User: Which surface of large ribosomal subunit protein uL10, from the Rickettsiales endosymbiont of Peranema trichophorum, does this 63-residue minibinder cover?

Target: MVIIVTSKVEKREFVAKLEGVFATSQFVLIAHDKGLKALDVKDLRRKVKSSDGTYMVVKNTLAKIAVDGSSFRELERFLTGPTSVVYSNDPVSVSKAVAQFVKQNDKLEVKAAVMGGVLLDATAVQALSTLPSLDVLRGQLVGLCNAPAVSLIRVLRAPAEQIARLCSLRSKQK

Starting binder: SGEDLQRAILIHSVFNKVAEARAKRAKSEEERRRARRLRRRGQRIALEFLERYVRKERERRAS

Structure prediction before any mutation:
Amino acid sequence: MVIIVTSKVEKREFVAKLEGVFATSQFVLIAHDKGLKALDVKDLRRKVKSSDGTYMVVKNTLAKIAVDGSSFRELERFLTGPTSVVYSNDPVSVSKAVAQFVKQNDKLEVKAAVMGGVLLDATAVQALSTLPSLDVLRGQLVGLCNAPAVSLIRVLRAPAEQIARLCSLRSKQK
Amino acid sequence: SGEDLQRAILIHSVFNKVAEARAKRAKSEEERRRARRLRRRGQRIALEFLERYVRKERERRAS
């Protein structure tokens, strides 16, 4: 009786915590723990913290409740088995830290992540971890502005000055 | 906000990088087509974030 009431309160608090994480985080990564020892978890938590992220073990049934209705809904299907979550507002730095840990310890398996409502599979997370700085990547945005879909933005009355300003940032940096 | 611009940059870059790697390792035309579709999907998603960014900047200037 007391255990049931305490467990229900603890479940609601955990769900509320996760809902807060999903409301404020820019990046959430799902990994499966395949036998991490306590020292390994301590090392992973420290490395993730150093990259402005947080490592958290989750109960799948509660995490599924918390993810519903958020931009991280697509993570639900990966909430199976022994699940850990890494969340951050610096996706590149935290993904590098996780990728480095996985190179050294095969007991953690990255399954997926979501960034801005977009699902990234394990291959995409690996690619994210290898990206250069945002300054270098700004040139790729200029190429995007010249793609065929940019013409549709112009037809929909997007300010040409804002698009041109974005596109010109790279050329002026050279 | 500036978060939408960052998301556009990162999504475009990630999908482009994955698509390029798959195209280089491709041994069939079907694999090459899948790589091209992945790149185009990344472009489309990135443009959605860019459109959100431009709209919010227009709204900010109007206030």

Model: It covers a largely hydrophobic patch that includes target Val92, the strand residues Met115, Val118 and Leu120, and helical residues from Thr123 to Leu141. The binder's first helix makes most of the contacts, with support from its second. All structures and binding effects discussed here are inferred by computation, not observed in experiments.

User: Take the best design so far as the template for each mutant. What does Ser13Leu do?

Model: Binder Ser13, in the first helix, rests against target Leu131. Leucine brings a large predicted loss, and the binder can no longer be placed reliably. The site probably has too little room for the bigger side chain.

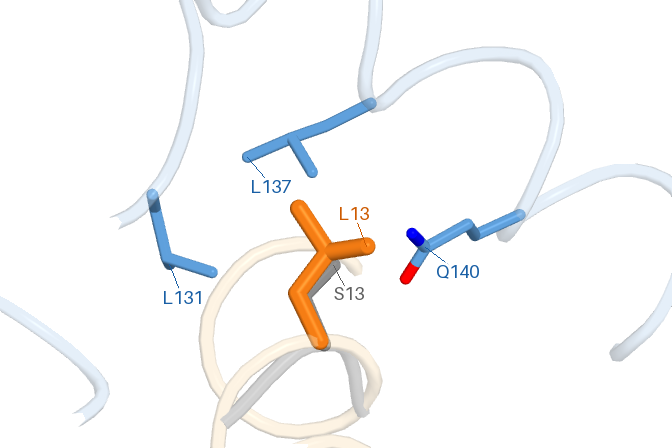
Ser13Leu is shown with the old side chain in gray, the new one in orange, and target Leu131, Leu137 and Gln140 in blue. The close-ups each come from a single predicted structure, whose polar contacts are dashed; some don't hold up in repeat predictions, and the text doesn't count them.

User: What about Tyr53Trp?

Model: Tyr53, in the binder's second helix, has no consistent contact with the target. The mutant ranks worse, and its binding mode becomes uncertain. The contacts do not explain why.

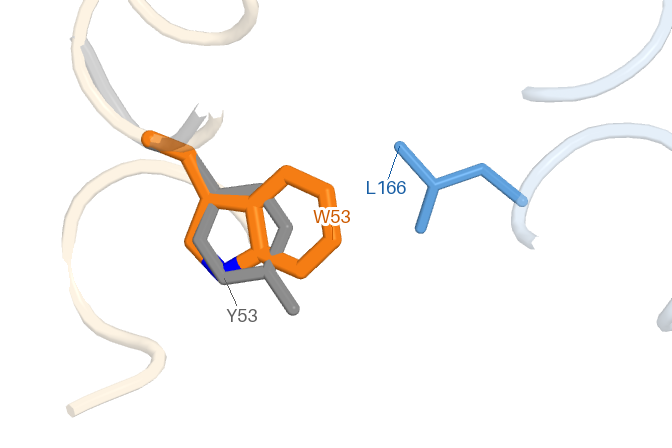
Tyr53Trp is shown with target Leu166.

User: And Leu38Tyr?

Model: Leu38, also in the second helix, lacks a regular partner on the target. Predicted affinity increases greatly, and this mutant becomes the template. The tyrosine only grazes target Ala124, while the binder shifts and its Glu3 loses a hydrogen bond to target Gln26. So light a contact hardly accounts for the gain; the ring may instead favor a better overall placement.

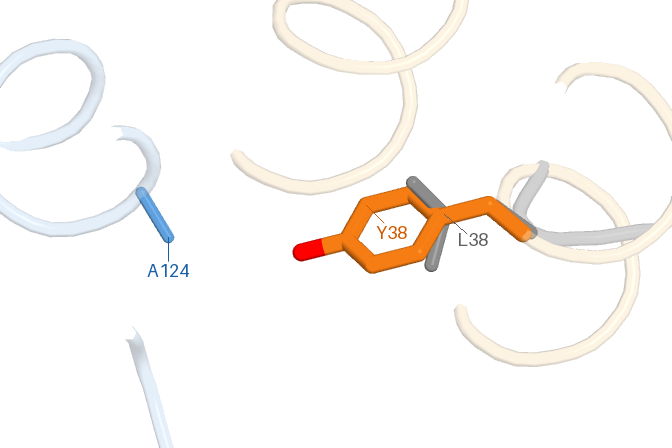
Leu38Tyr appears beside target Ala124.

User: With Tyr38 in place, how does Gln43Asn fare?

Model: Gln43 is a second-helix residue that does not engage the target. Shortening it is predicted to be tolerated, with no clear gain, so glutamine stays. The binder moves, but asparagine finds no partner either, which may explain the indifference.

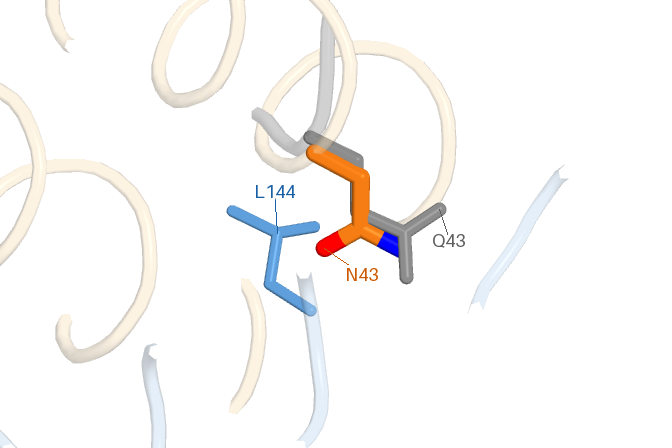
Gln43Asn is drawn with target Leu144.

User: What happens with Ile11Thr?

Model: Ile11, in the first helix, lies against target Met115 and Val118. The predicted effect is negative. Threonine only brushes those residues, and as the binder shifts, its Phe49 trades target Gly116 for Val118. A smaller, more polar side chain probably covers this hydrophobic strand surface less well.

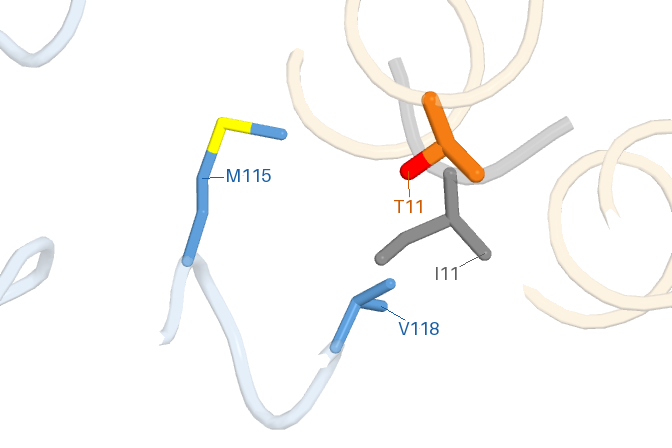
Ile11Thr is shown with target Met115 and Val118.

User: How about Arg41Ile?

Model: Arg41, in the second helix, makes marginal contact with target Val118. The mutation is predicted to be highly damaging, and no dependable binding arrangement emerges. That faint contact does not explain so large an effect, though a beta-branched residue might make the helix less stable.

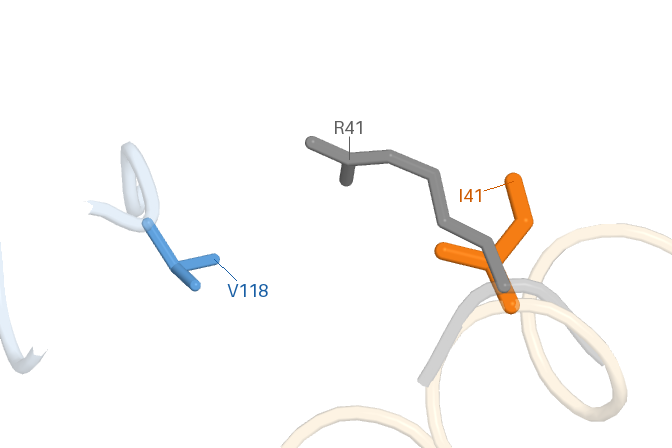
Arg41Ile appears with target Val118.

User: What does Arg22His do?

Model: Arg22, in the first helix, forms a salt bridge with target Asp121. Predicted affinity decreases. Histidine loses the bridge and just reaches target Thr123, while binder Leu10 loses contact with target Pro91. This mutant alone cannot show which change, if any, is responsible.

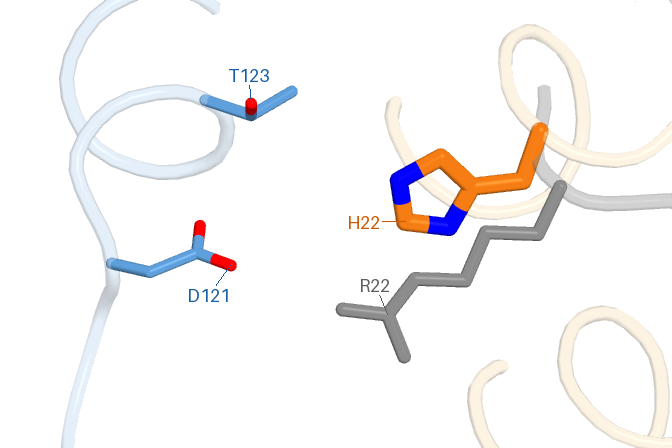
Arg22His is drawn with target Asp121 and Thr123.

User: And Val54Tyr?

Model: Val54, in the second helix, makes no lasting target contact. The mutant ranks about level with the template and is not kept. Tyrosine settles against target Ala149 and Leu152, but the binder moves and its Leu10 leaves target Pro91. The added and lost packing may offset each other.

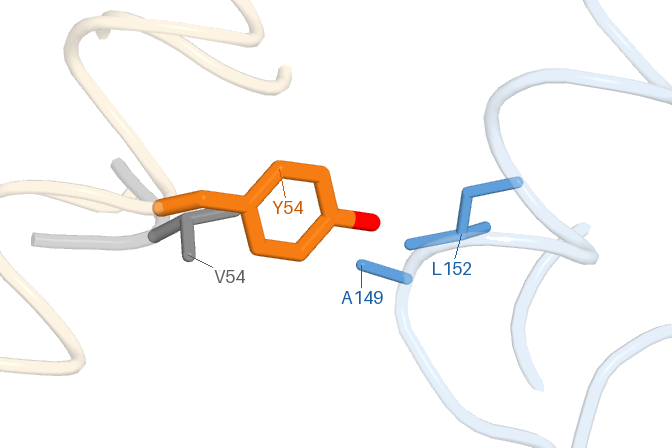
Val54Tyr is shown with target Ala149 and Leu152.

User: What is predicted for Ile11Ala?

Model: The template still has Ile11 against target Met115 and Val118. With alanine, it ranks far worse. Only a glancing contact with Met115 remains, and in the shifted binder, Leu10 and Phe49 lose target Pro91 and Gly116, respectively. Alanine costs more than threonine, suggesting that hydrophobic bulk here helps seat this template.

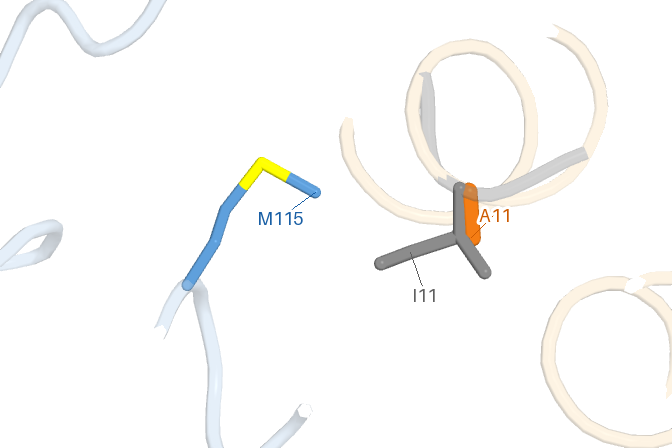
Ile11Ala appears beside target Met115.

User: How does Glu20Met compare with the template?

Model: Glu20 sits in the first helix without a steady target partner. The predicted effect is neutral, and glutamate stays. Although the binder's placement changes, methionine also remains unengaged, so its hydrophobic side chain presumably adds nothing to the interface.

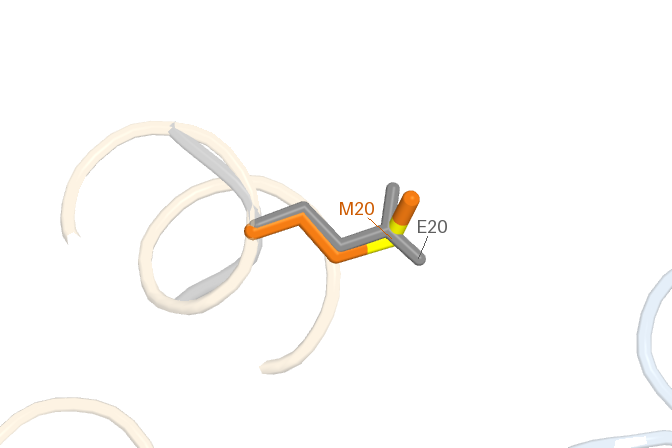
Glu20Met is shown with no target residue near enough to draw.

User: What about Val18Phe?

Model: Val18, in the first helix, nestles against target Thr123 and Ala124. Predicted affinity decreases sharply, and the modelled complex is no longer trustworthy. The aromatic ring is probably too large for a position so close to the target helix.

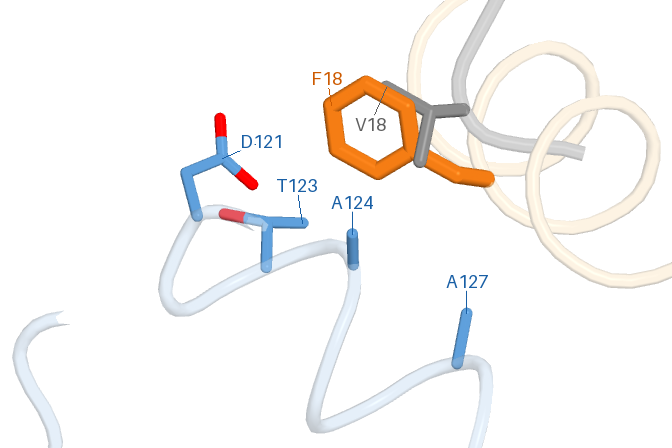
Val18Phe is drawn with target Asp121, Thr123, Ala124 and Ala127.

User: And Arg22Asn?

Model: This again replaces the arginine paired with target Asp121. Predicted affinity is essentially unchanged, and the template keeps arginine. Asparagine has no consistent target contact, so the salt bridge appears dispensable. The loss with histidine therefore more likely reflects something about that residue, perhaps its shape or the accompanying change at binder Leu10.

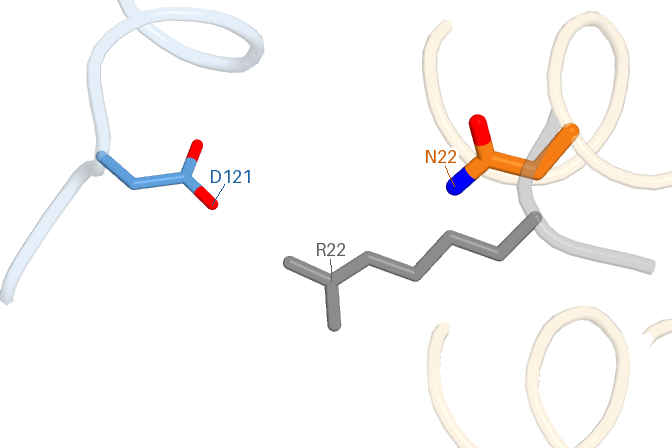
Arg22Asn is shown with target Asp121.

User: What does His12Tyr do?

Model: In the template, first-helix His12 lightly touches target Ile163. The mutant ranks about the same and is not carried forward. Tyrosine holds no target contact, suggesting that the histidine's contributes little. Binder Leu10 also loses target Pro91, apparently at little cost.

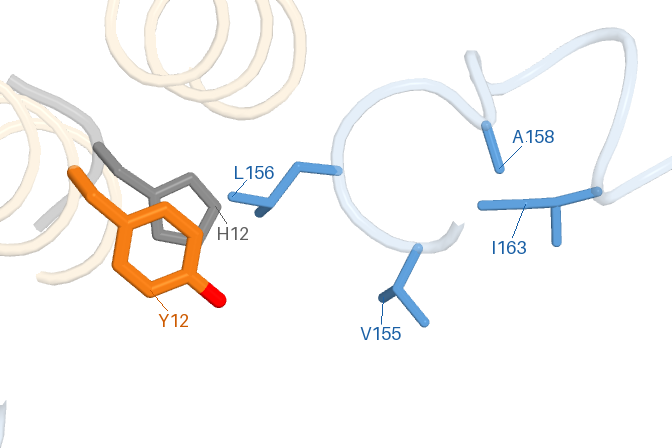
His12Tyr appears with target Val155, Leu156, Ala158 and Ile163.

User: How does Leu10Ala fare?

Model: Leu10, in the first helix, fits against target Pro91, Val92 and Met115. The predicted effect is strongly negative. Alanine reaches only Met115, probably leaving a hydrophobic hollow unfilled. Other mutants lose the Pro91 contact without penalty, so the Val92 contact or overall burial likely matters more.

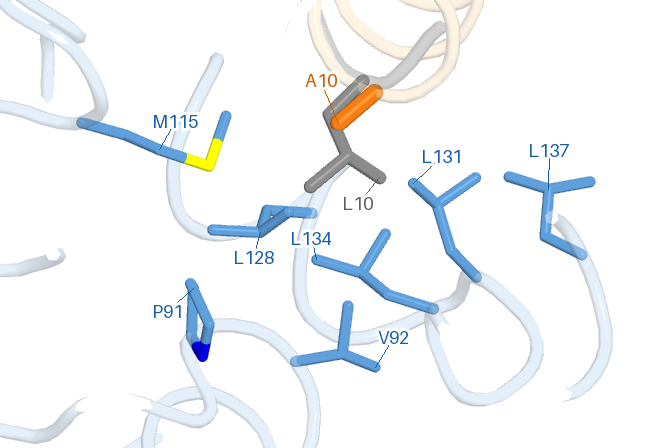
Leu10Ala is shown among target residues including Pro91, Val92, Met115 and Leu134.

User: What happens with Arg7Met?

Model: Arg7, in the first helix, forms a hydrogen bond with target Gln26. The mutation is predicted to be advantageous, and it joins Tyr38 in the template. Methionine lies against target Met115 and Gly116, while the binder shifts and its Ile11 no longer packs against target Met115 and Val118. Nonpolar packing may be worth more here than the hydrogen bond, with Met7 perhaps taking over part of Ile11's role.

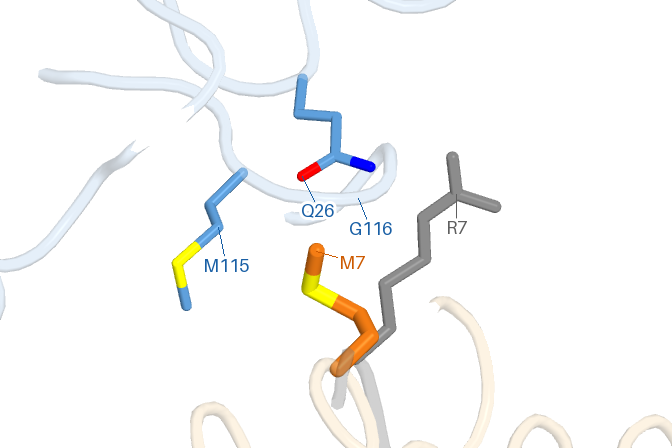
Arg7Met is drawn with target Gln26, Met115 and Gly116.

User: On that template, what does Glu51Ile do?

Model: Glu51, in the second helix, has no persistent target contact. There is no clear predicted gain or loss, so the template stands. Isoleucine does not engage the target either. As the binder moves, its Lys17 gains a hydrogen bond to the backbone of target Thr130 and its Gln6 leaves target Leu134, changes that may balance.

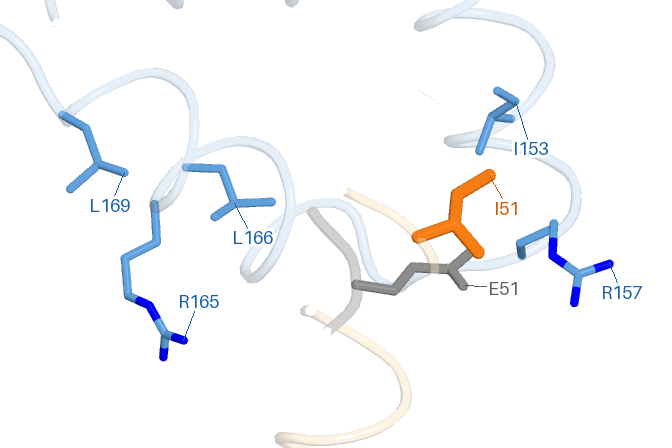
Glu51Ile appears with target Ile153, Arg157, Arg165, Leu166 and Leu169.

User: And Arg58Gln?

Model: Arg58, late in the second helix, has no regular target partner. Predicted affinity holds about level, and arginine stays. The binder repositions, but glutamine makes no steady contact either, so this position probably contributes little to the interface.

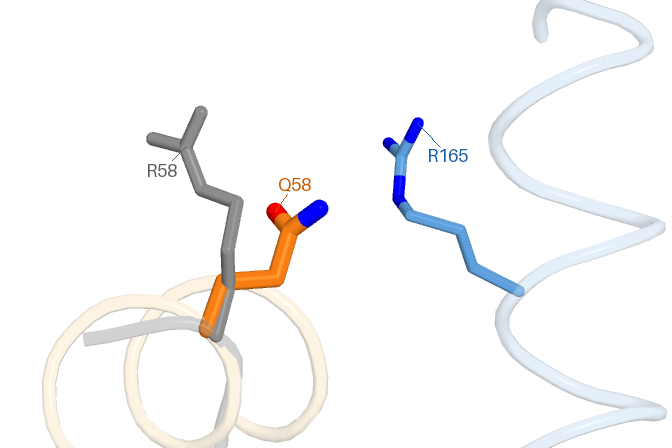
Arg58Gln is shown with target Arg165.

User: Which design ranks best overall?

Model: The one carrying Leu38Tyr and Arg7Met, which ranks far better than the starting binder and has a confidently predicted interface.

Best binder: SGEDLQMAILIHSVFNKVAEARAKRAKSEEERRRARRYRRRGQRIALEFLERYVRKERERRAS

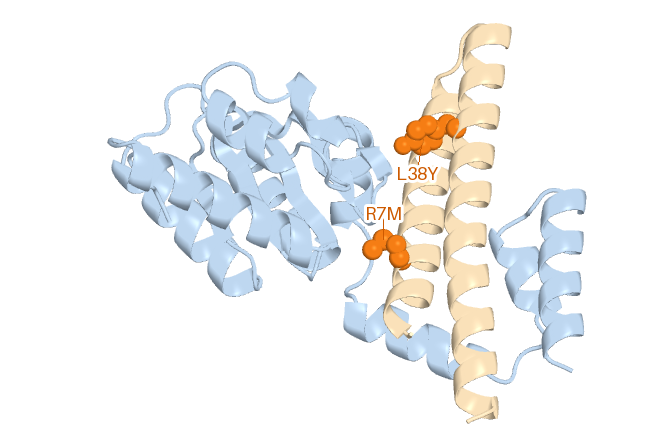
The whole complex is shown with the target in pale blue, the binder in pale orange, and the side chains from Arg7Met and Leu38Tyr as orange spheres.

User: What does this target want from a binder?

Model: The predictions favor a first helix that lays nonpolar side chains over target Val92, Met115 and Gly116, with leucine at binder position 10 and methionine at 7. Isoleucine is preferred to smaller residues at 11, at least while position 7 is arginine. Binder Val14, Phe15, Ile45 and Phe49 extend the modelled packing, and Lys17 hydrogen-bonds to target Thr130, though no mutant tests them. Tyrosine is strongly favored over leucine at binder position 38, for reasons the contacts leave unclear.

The predictions also favor compact residues where the binder approaches closely: Ser13 against target Leu131, and Val18 against target Thr123 and Ala124. They argue against adding bulk there, trimming binder Leu10, or introducing Arg41Ile, Tyr53Trp or Arg22His. The salt bridge to target Asp121 appears optional, and swaps that stay out of contact bring no predicted gain. Above all, the predictions favor a close hydrophobic fit, with each side chain sized to the space available.